Antibody Fv variants against Drosophila Gip

The target is the putative hydroxypyruvate isomerase (Gip) of Drosophila melanogaster.

Target sequence: MALKFAANLNFLFTERATSIAERIRLAHQNGFRAVEIPYPEGETSDVVSAVKETGVVVSLVNLAFDKSDDQLRFGSTSVPGSEKLFRSQLDATIDFARQVNCGKIHLTAGLFKGGQESDYTKTYTANLKIAADSLRASKMIGVIEPINKYAVPGYYMNSYSKAAGILADVAADNIQLLADLYHLQHLHGNVSKTLEEYKALIGHFQIAQVPHRHEPDVSGELDYGFVFKALQEFGYDGWIGCEYKPKTTTVEGLGWVSKLGYTL

Starting Fv, numbered sequentially along each chain: VH: EVQLVQSGAEVKKPGSSVKVSCKASGGTFSDYAISWVRQAPGQGLEWMGPIIPYFGRAEYAQKFQGRVTITADESTTTAYMELSGLTSDDTAVYYCAREYDFWSSYTSHDFDYWGQGTTVTVSS VL: EIVLTQSPDFQSVTPKEKVTITCRASQSIGSKLHWYQQKPDQPPKLLIKYASQSFSGVPSRFSGSGSGTDFTLTINGLEAEDAGTYYCHQSYSLPYTFGPGTKVDIK

Predicted structure:
Amino acid sequence: MALKFAANLNFLFTERATSIAERIRLAHQNGFRAVEIPYPEGETSDVVSAVKETGVVVSLVNLAFDKSDDQLRFGSTSVPGSEKLFRSQLDATIDFARQVNCGKIHLTAGLFKGGQESDYTKTYTANLKIAADSLRASKMIGVIEPINKYAVPGYYMNSYSKAAGILADVAADNIQLLADLYHLQHLHGNVSKTLEEYKALIGHFQIAQVPHRHEPDVSGELDYGFVFKALQEFGYDGWIGCEYKPKTTTVEGLGWVSKLGYTL
Amino acid sequence: EVQLVQSGAEVKKPGSSVKVSCKASGGTFSDYAISWVRQAPGQGLEWMGPIIPYFGRAEYAQKFQGRVTITADESTTTAYMELSGLTSDDTAVYYCAREYDFWSSYTSHDFDYWGQGTTVTVSS
Amino acid sequence: EIVLTQSPDFQSVTPKEKVTITCRASQSIGSKLHWYQQKPDQPPKLLIKYASQSFSGVPSRFSGSGSGTDFTLTINGLEAEDAGTYYCHQSYSLPYTFGPGTKVDIK
């Protein structure tokens, strides 16, 4: 089964476009059939229009976030005392995701800002159980992503073993793991065995080269020719998020797709 | 801790050019955009264009297209704005301003830090 | 290009009183509207981002509201150091634009 690639619009087409709607149009114009987007606060209707105009698939939406607090700008899901805010953000994100037919929401964890980690774990688990119910009602899944400390210092969800333990406690089949190979290599390494170990939990993939977070075919720690074959053998038939910093420009850097034997 | 320090005041003749520098410290220079904004005496703020140092690409407001060149040097963490064909209407204070880190999930494009300003006086 | 207008142009206000400044966009810009304070001979300083989110270190007397085309900056209990000019700024689409400014003086 051929792999399917989505443009992550926090990273791609960012060199010239300031709106998510414009980035959607650029992605479509350059051959992408799918995108990953943040909750497009301040432009939801324009994004809905751009999706309708282009016919792109929205493969993932990040949970809405609170820009007024630097610690909540990476999500609220784990942050004690933010339960009412989290519910509001979840409802807004589900409503938007429905309008663009997106079935996956990244439940961004937020930053640990001091206090007891056990309180964060309690909050995270409780909020994920609430999210599981709301997402199931809309036929959606939620994903959680372990993120390495070099990319987001202080991010609460920072290990695969922590993620697996929390998912076991949540006990909902529609809350799954987002395996970003860039973060996976920083956090765990041993890519083949890690994918085998967490196979039953993984519901989404993202890619970038390690260590500089550029295109998959630049020199680095991961052999994406091998990794892509492993993902095909994994049996993954969803979209793979291209979440990397273009080394030059997005378009100039797309050569890796054909070079590695794939198409957009 | 983020600081933008600009070059000093300049007096120019009509028809000449001016090049203003903006040295950034704090944060990762290549991960944010720098915009240039000017303010004529007694007037409001006028956006001229941004550069994203990582890409080395600039955009320009249509009013300045063809007269302005915005560049960045990552090795010195310095952005530059050069305006040519100066007239007395270009007499202004020129500011550089930073947009927040655009690689994050937060893409507000507000200008959170500003340089101290550079006064350019064009006198005939 | 998106035009921002501000009202009033000028406001002279007794200390401790409330200041209200409005900004109107020529088209919907969602919440991509920011407010800056500029004191004489100083660069602008960010006060409110994304219509209603306070920037770090900004006193709680400053608040913003609105979405779409109509936005308001409120100073609830004006202090002497708040005298200056206030600008709105849209980041919805290029070219970025600013409102013409509202000057606030202490009466």

All structures and binding outcomes here are computer predictions, not measurements.

1. Light Ser54, in CDR-L2, only grazes target Ser68. Assess whether light S54H damages binding to the target.

Result: It does; predicted binding suffers. The variant has no reliable pose, and so faint an original contact does not explain the loss. The starting Fv remains the working design.

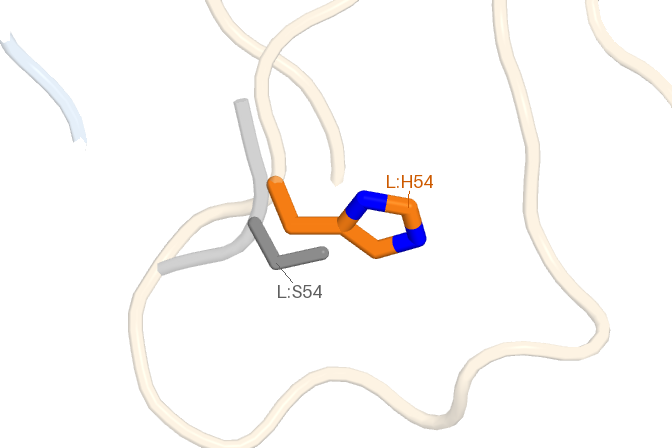
Light S54H, with the old side chain gray and the new one orange; target residues are blue in close-ups, but none is near enough to appear here. Each close-up shows one of several predicted models, with close polar atoms joined by dashes; the text goes by what most predictions agree on, which may be fewer bonds.

2. Heavy Thr107, in CDR-H3, makes no consistent contact with the target. Does heavy T107Y favour binding or disfavour it?

Result: Favours it, as modelled. Tyr107 hydrogen-bonds to the backbone of target Thr18. Heavy Ile52 also comes to rest against target Arg16, and heavy Tyr106 gains packing and a hydrogen bond with target Arg73. The longer side chain probably spans a gap that threonine cannot. T107Y joins the working design.

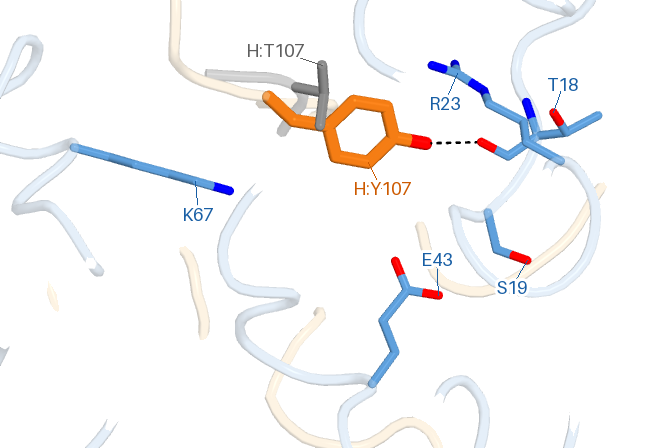
Heavy T107Y with target Thr18, Ser19, Arg23, Glu43 and Lys67.

3. Heavy Ser105, in CDR-H3, brushes target Asn10, Pro38, Asn62, Phe65 and Phe74. Would heavy S105N strengthen the binder's grip?

Result: No, predicted binding stays roughly where it was. Asn105 lies against target Phe65 and Lys67. Its neighbour, heavy Tyr106, trades its Phe65 contact and Arg73 hydrogen bond for packing against target Leu9, Asn10 and Ile20, while heavy Ile52 leaves target Arg16. Gains and losses seem to cancel, and Ser105 stays.

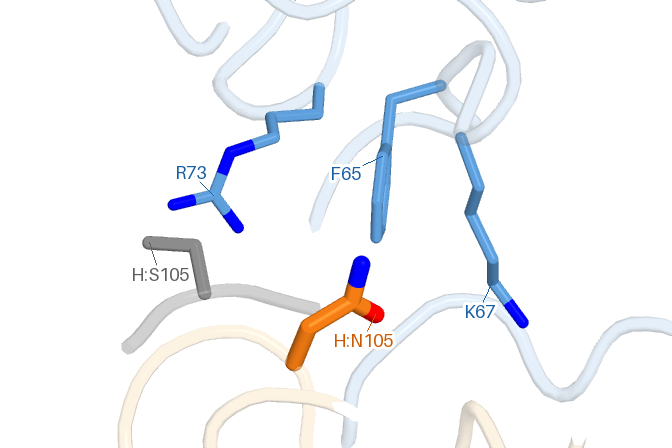
Heavy S105N with target Phe65, Lys67 and Arg73, the old binder overlaid on the new pose.

4. Heavy Ser105 makes those same glancing contacts, and heavy Tyr107 bonds to the backbone of target Thr18. Do heavy S105A and Y107N together weaken or strengthen binding?

Result: They weaken predicted binding greatly, and no dependable pose emerges. Losing the tyrosine's reach is a plausible cause, but the alanine's share cannot be separated out. Neither substitution is kept.

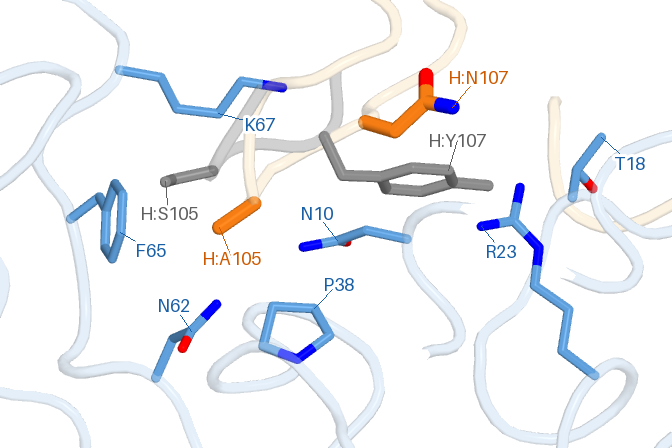
Heavy Y107N and S105A with target Asn10, Thr18, Arg23, Pro38, Asn62, Phe65 and Lys67.

5. Heavy Ser104, in CDR-H3, skims target Asn10 and Phe74. Assess whether heavy S104N damages binding.

Result: It doesn't; computed binding is stable. Asn104 fits against Phe74 and some packing appears elsewhere, but heavy Tyr106 loses its hold on target Arg73. The exchange looks even, and the working design is unchanged.

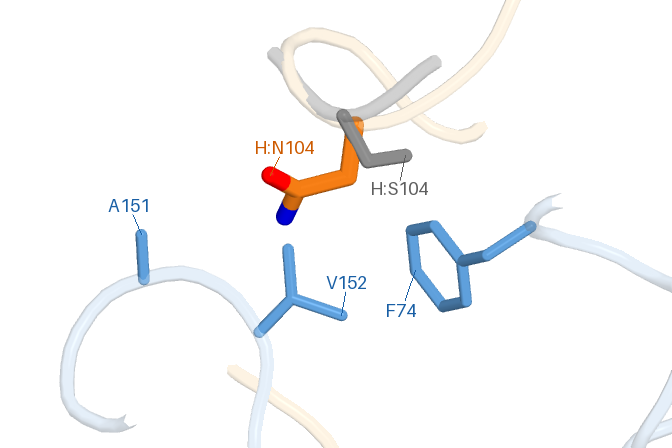
Heavy S104N with target Phe74, Ala151 and Val152.

6. Light Tyr50, in CDR-L2, just reaches target Lys67. Does light Y50H favour binding or disfavour it?

Result: Strongly disfavours it in the prediction, and the Fv cannot be placed with confidence. The marginal contact does not account for so large a loss, though the tyrosine may help support neighbouring loops. Light Tyr50 stays.

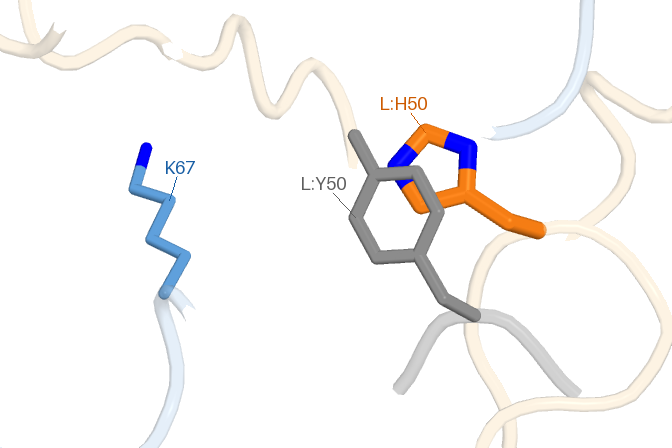
Light Y50H with target Lys67.

7. Heavy Arg57, in CDR-H2, lies against target Glu15 and Arg16, close to the latter's positive charge. Heavy Ser105 still makes only glancing contacts. Would heavy R57T with S105G strengthen the grip?

Result: Yes, the pair strengthens predicted binding. Thr57 hydrogen-bonds to the backbone of target Glu15, Gly105 remains in faint contact, and heavy Tyr107 gains a hydrogen bond to target Arg23. Relief of charge repulsion is a likely contributor, and glycine may let CDR-H3 settle, but neither change is tested alone. Both are carried forward.

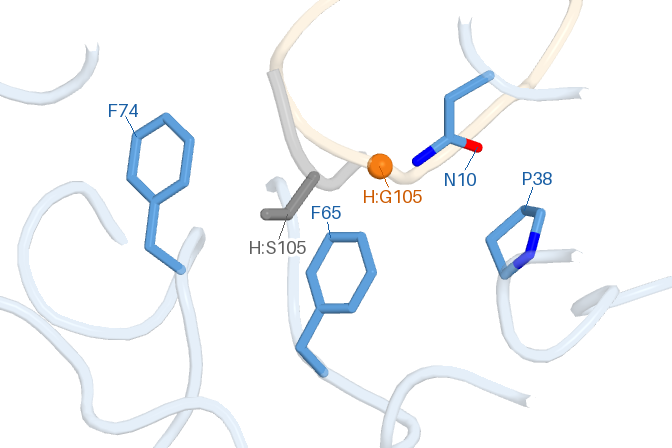
Heavy S105G with target Asn10, Pro38, Phe65 and Phe74.

8. In CDR-H2, heavy Pro50 has no lasting target contact, while heavy Glu59 packs and forms a salt bridge with target Arg16. Light Lys32, in CDR-L1, forms salt bridges with target Glu43 and Asp46. Do heavy P50T, heavy E59Q and light K32R weaken or strengthen binding?

Result: They sharply weaken modelled binding, and the Fv shifts. Thr50 makes no regular contact, and Gln59 bonds to the backbone of target Glu15 instead of pairing with Arg16. Arg32 keeps the Glu43 bridge, lacks the Asp46 one and bonds to the backbone of target Thr18. Heavy Ile52 and Phe55 lose packing against target Arg16 and Glu15, respectively. Neutralising position 59 may release an anchor for CDR-H2, although the other changes could contribute. All are dropped.

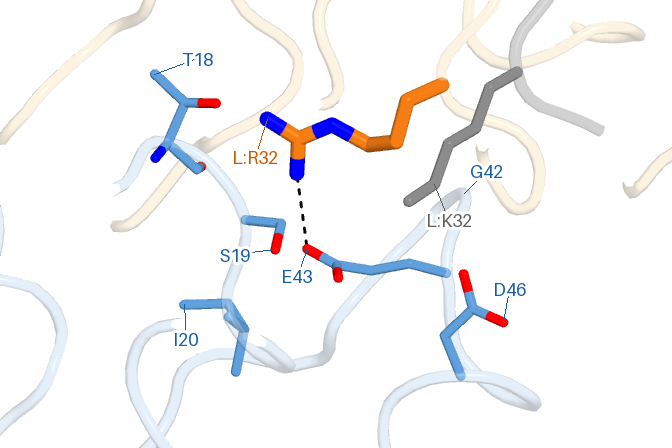
Light K32R with target Thr18, Ser19, Ile20, Gly42, Glu43 and Asp46.

9. Heavy Phe55, in CDR-H2, nestles against target Thr14, Glu15 and Pro246. Assess whether heavy F55N damages binding.

Result: It does; predicted binding suffers badly, with no trustworthy pose. A small polar amide probably cannot replace a nonpolar ring that spans two target loops. Phe55 stays.

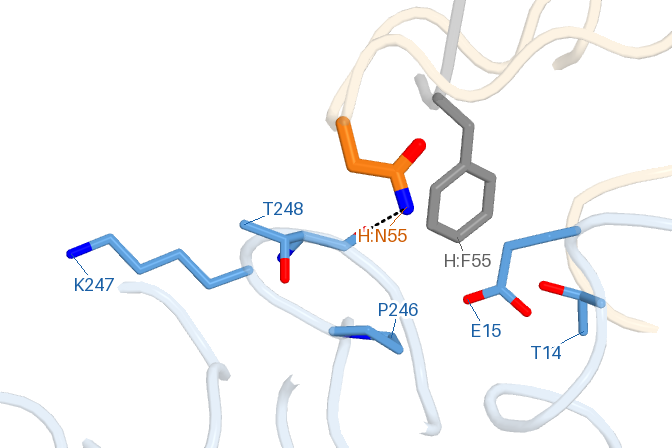
Heavy F55N with target Thr14, Glu15, Pro246, Lys247 and Thr248.

10. Heavy Pro50 still lacks a partner, heavy Glu59 pairs with target Arg16, and light Lys32 pairs with target Glu43 and Asp46. Do heavy P50Y, heavy E59D and light K32R favour binding or disfavour it?

Result: They favour it, as computed. Heavy Tyr50 rests on target Ala17 and hydrogen-bonds to its backbone. Asp59 keeps the Arg16 salt bridge, and the backbone of heavy Ala58 adds a hydrogen bond to that arginine. Arg32 meets target Gly42 and pairs with Glu43, while heavy Tyr100 replaces Tyr107 in bonding to target Arg23. Variant 8 also contains K32R, so the difference lies at heavy 50 and 59, probably in the tyrosine's reach, the retained charge or both. All three enter the working design.

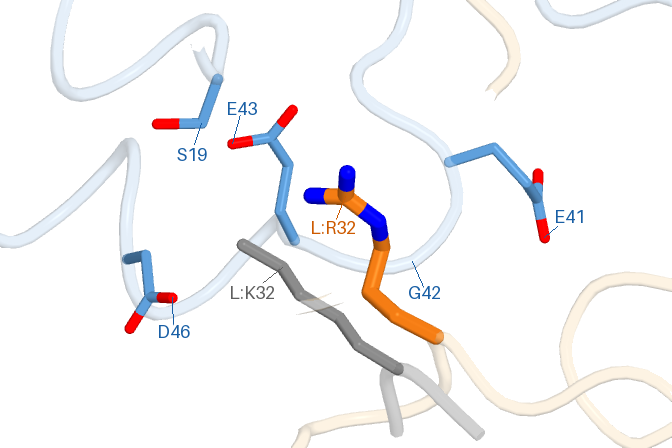
Light K32R with target Ser19, Glu41, Gly42, Glu43 and Asp46.

11. Heavy Asp59 pairs with target Arg16, and light Arg32 with target Glu43. Heavy Trp103, in CDR-H3, presses against target Phe11 and Lys245. Do heavy D59E, heavy W103M and light R32K weaken or strengthen binding?

Result: They weaken predicted binding severely. The pose moves, Met103 meets target Ala151 instead, and heavy Tyr50 leaves target Ala17. Glu59 touches Arg16 without a salt bridge, while Lys32 still pairs with Glu43. Because earlier working designs accommodate Glu59 and Lys32, losing the broad tryptophan ring is the likeliest cause, though it is not isolated. None is kept.

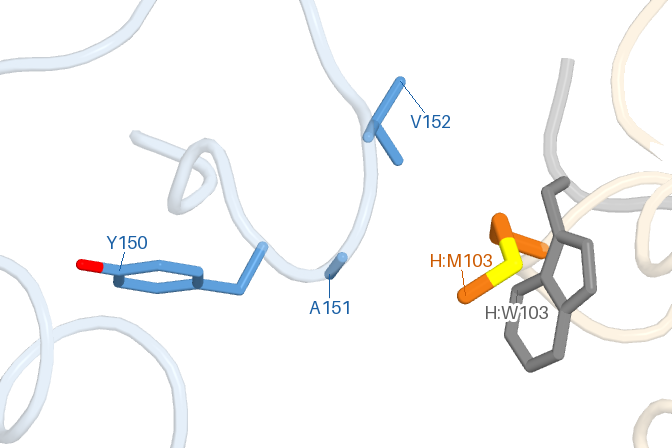
Heavy W103M with target Tyr150, Ala151 and Val152, the old binder overlaid on the new pose.

12. Heavy Ile52 contacts target Arg16, heavy Phe55 covers target Thr14, Glu15 and Pro246, and heavy Ser104 sits against target Phe74. Would heavy I52Y, F55R and S104Y strengthen the grip?

Result: No, the predicted grip is far weaker, and no convincing pose is found. The tyrosines may crowd the interface, and variant 9 suggests that losing Phe55 could be costly by itself. The working design stands.

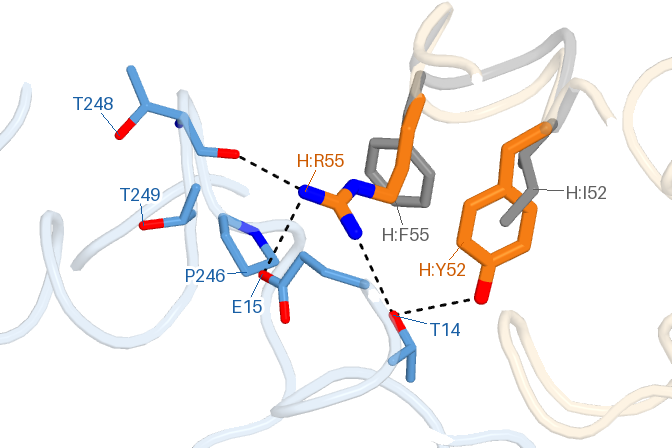
Heavy F55R and I52Y with target Thr14, Glu15, Pro246, Thr248 and Thr249, the old binder overlaid on the new pose.

13. Heavy Phe55 links target Thr14 and Glu15 on one loop with Pro246 on another. Assess whether heavy F55H damages binding.

Result: It does; modelled binding suffers. His55 hydrogen-bonds to Thr14 and still meets Glu15, but no longer Pro246. As the Fv shifts, heavy Trp103 leaves target Phe11 and heavy Asp101 loses a salt bridge with target Arg73. A smaller, more polar ring appears to replace phenylalanine only in part. Phe55 stays.

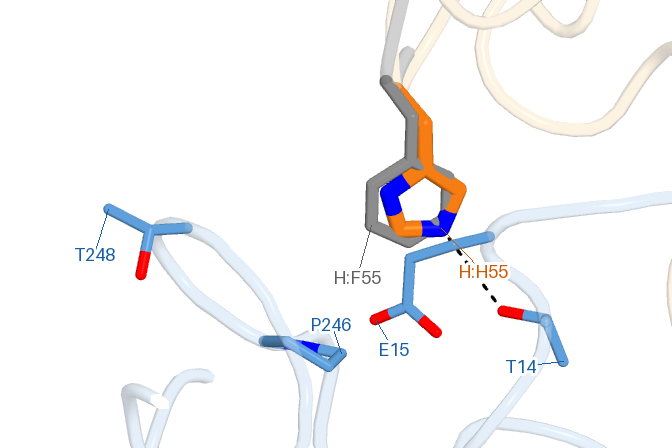
Heavy F55H with target Thr14, Glu15, Pro246 and Thr248.

14. Heavy Tyr50 packs and hydrogen-bonds with target Ala17, while heavy Tyr107 now only grazes target Thr18 and Arg23. Do heavy Y50E and Y107H favour binding or disfavour it?

Result: They disfavour it in the prediction. Glu50 scarcely reaches Ala17, whereas His107 hydrogen-bonds to target Asn10 and Arg23 and also lies against Ile20 and Pro38. The lost hold on Ala17 may outweigh these gains, or burying histidine may carry its own cost. Neither substitution is kept.

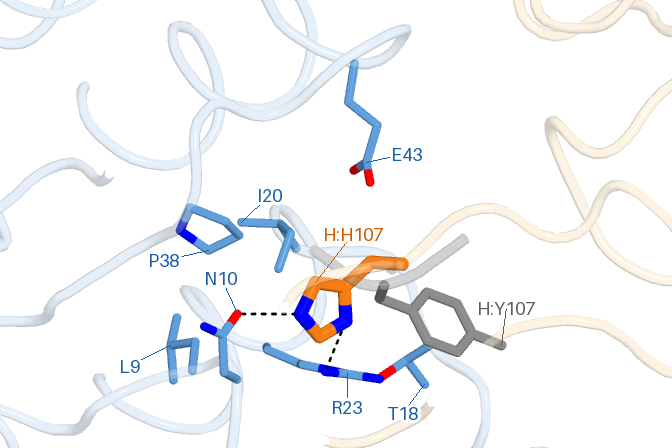
Heavy Y107H with target Leu9, Asn10, Thr18, Ile20, Arg23, Pro38 and Glu43.

The best design overall is variant 10, which carries heavy P50Y, R57T, E59D, S105G and T107Y with light K32R. It is predicted to bind far better than the starting Fv, through a confidently modelled interface.

Final sequence: VH: EVQLVQSGAEVKKPGSSVKVSCKASGGTFSDYAISWVRQAPGQGLEWMGYIIPYFGTADYAQKFQGRVTITADESTTTAYMELSGLTSDDTAVYYCAREYDFWSGYYSHDFDYWGQGTTVTVSS VL: EIVLTQSPDFQSVTPKEKVTITCRASQSIGSRLHWYQQKPDQPPKLLIKYASQSFSGVPSRFSGSGSGTDFTLTINGLEAEDAGTYYCHQSYSLPYTFGPGTKVDIK

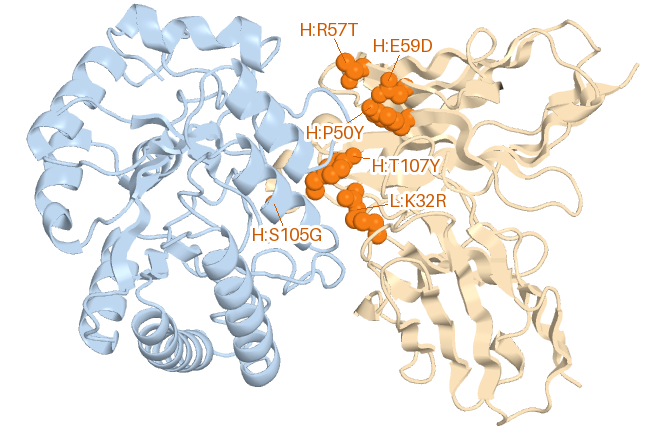
The whole final complex, with the target pale blue, the binder pale orange and the side chains that differ from the start as orange spheres.

Against this target, the predictions favour large aromatic side chains lying across its loops. The clearest case is phenylalanine at heavy 55, against target Thr14, Glu15 and Pro246. Tyrosine at light 50, finally beside target Glu41 and Gly42, is strongly preferred to histidine, and tyrosine at heavy 107 is preferred to threonine. Combined substitutions also suggest tryptophan at heavy 103, against target Phe11 and Lys245, and tyrosine at heavy 50, against target Ala17.

Around these rings, the predictions appear to favour complementary charges: an acid at heavy 59 for target Arg16, a small neutral hydrogen-bonding residue at heavy 57, and a base at light 32 for target Glu43. Small residues suffice at heavy 104 and 105, where asparagine adds packing without a predicted gain.

The predictions argue against shrinking the key rings or making them more polar and, less directly, against a positive charge or a missing acid beside target Arg16. New hydrogen bonds do not reliably make up for lost aromatic packing.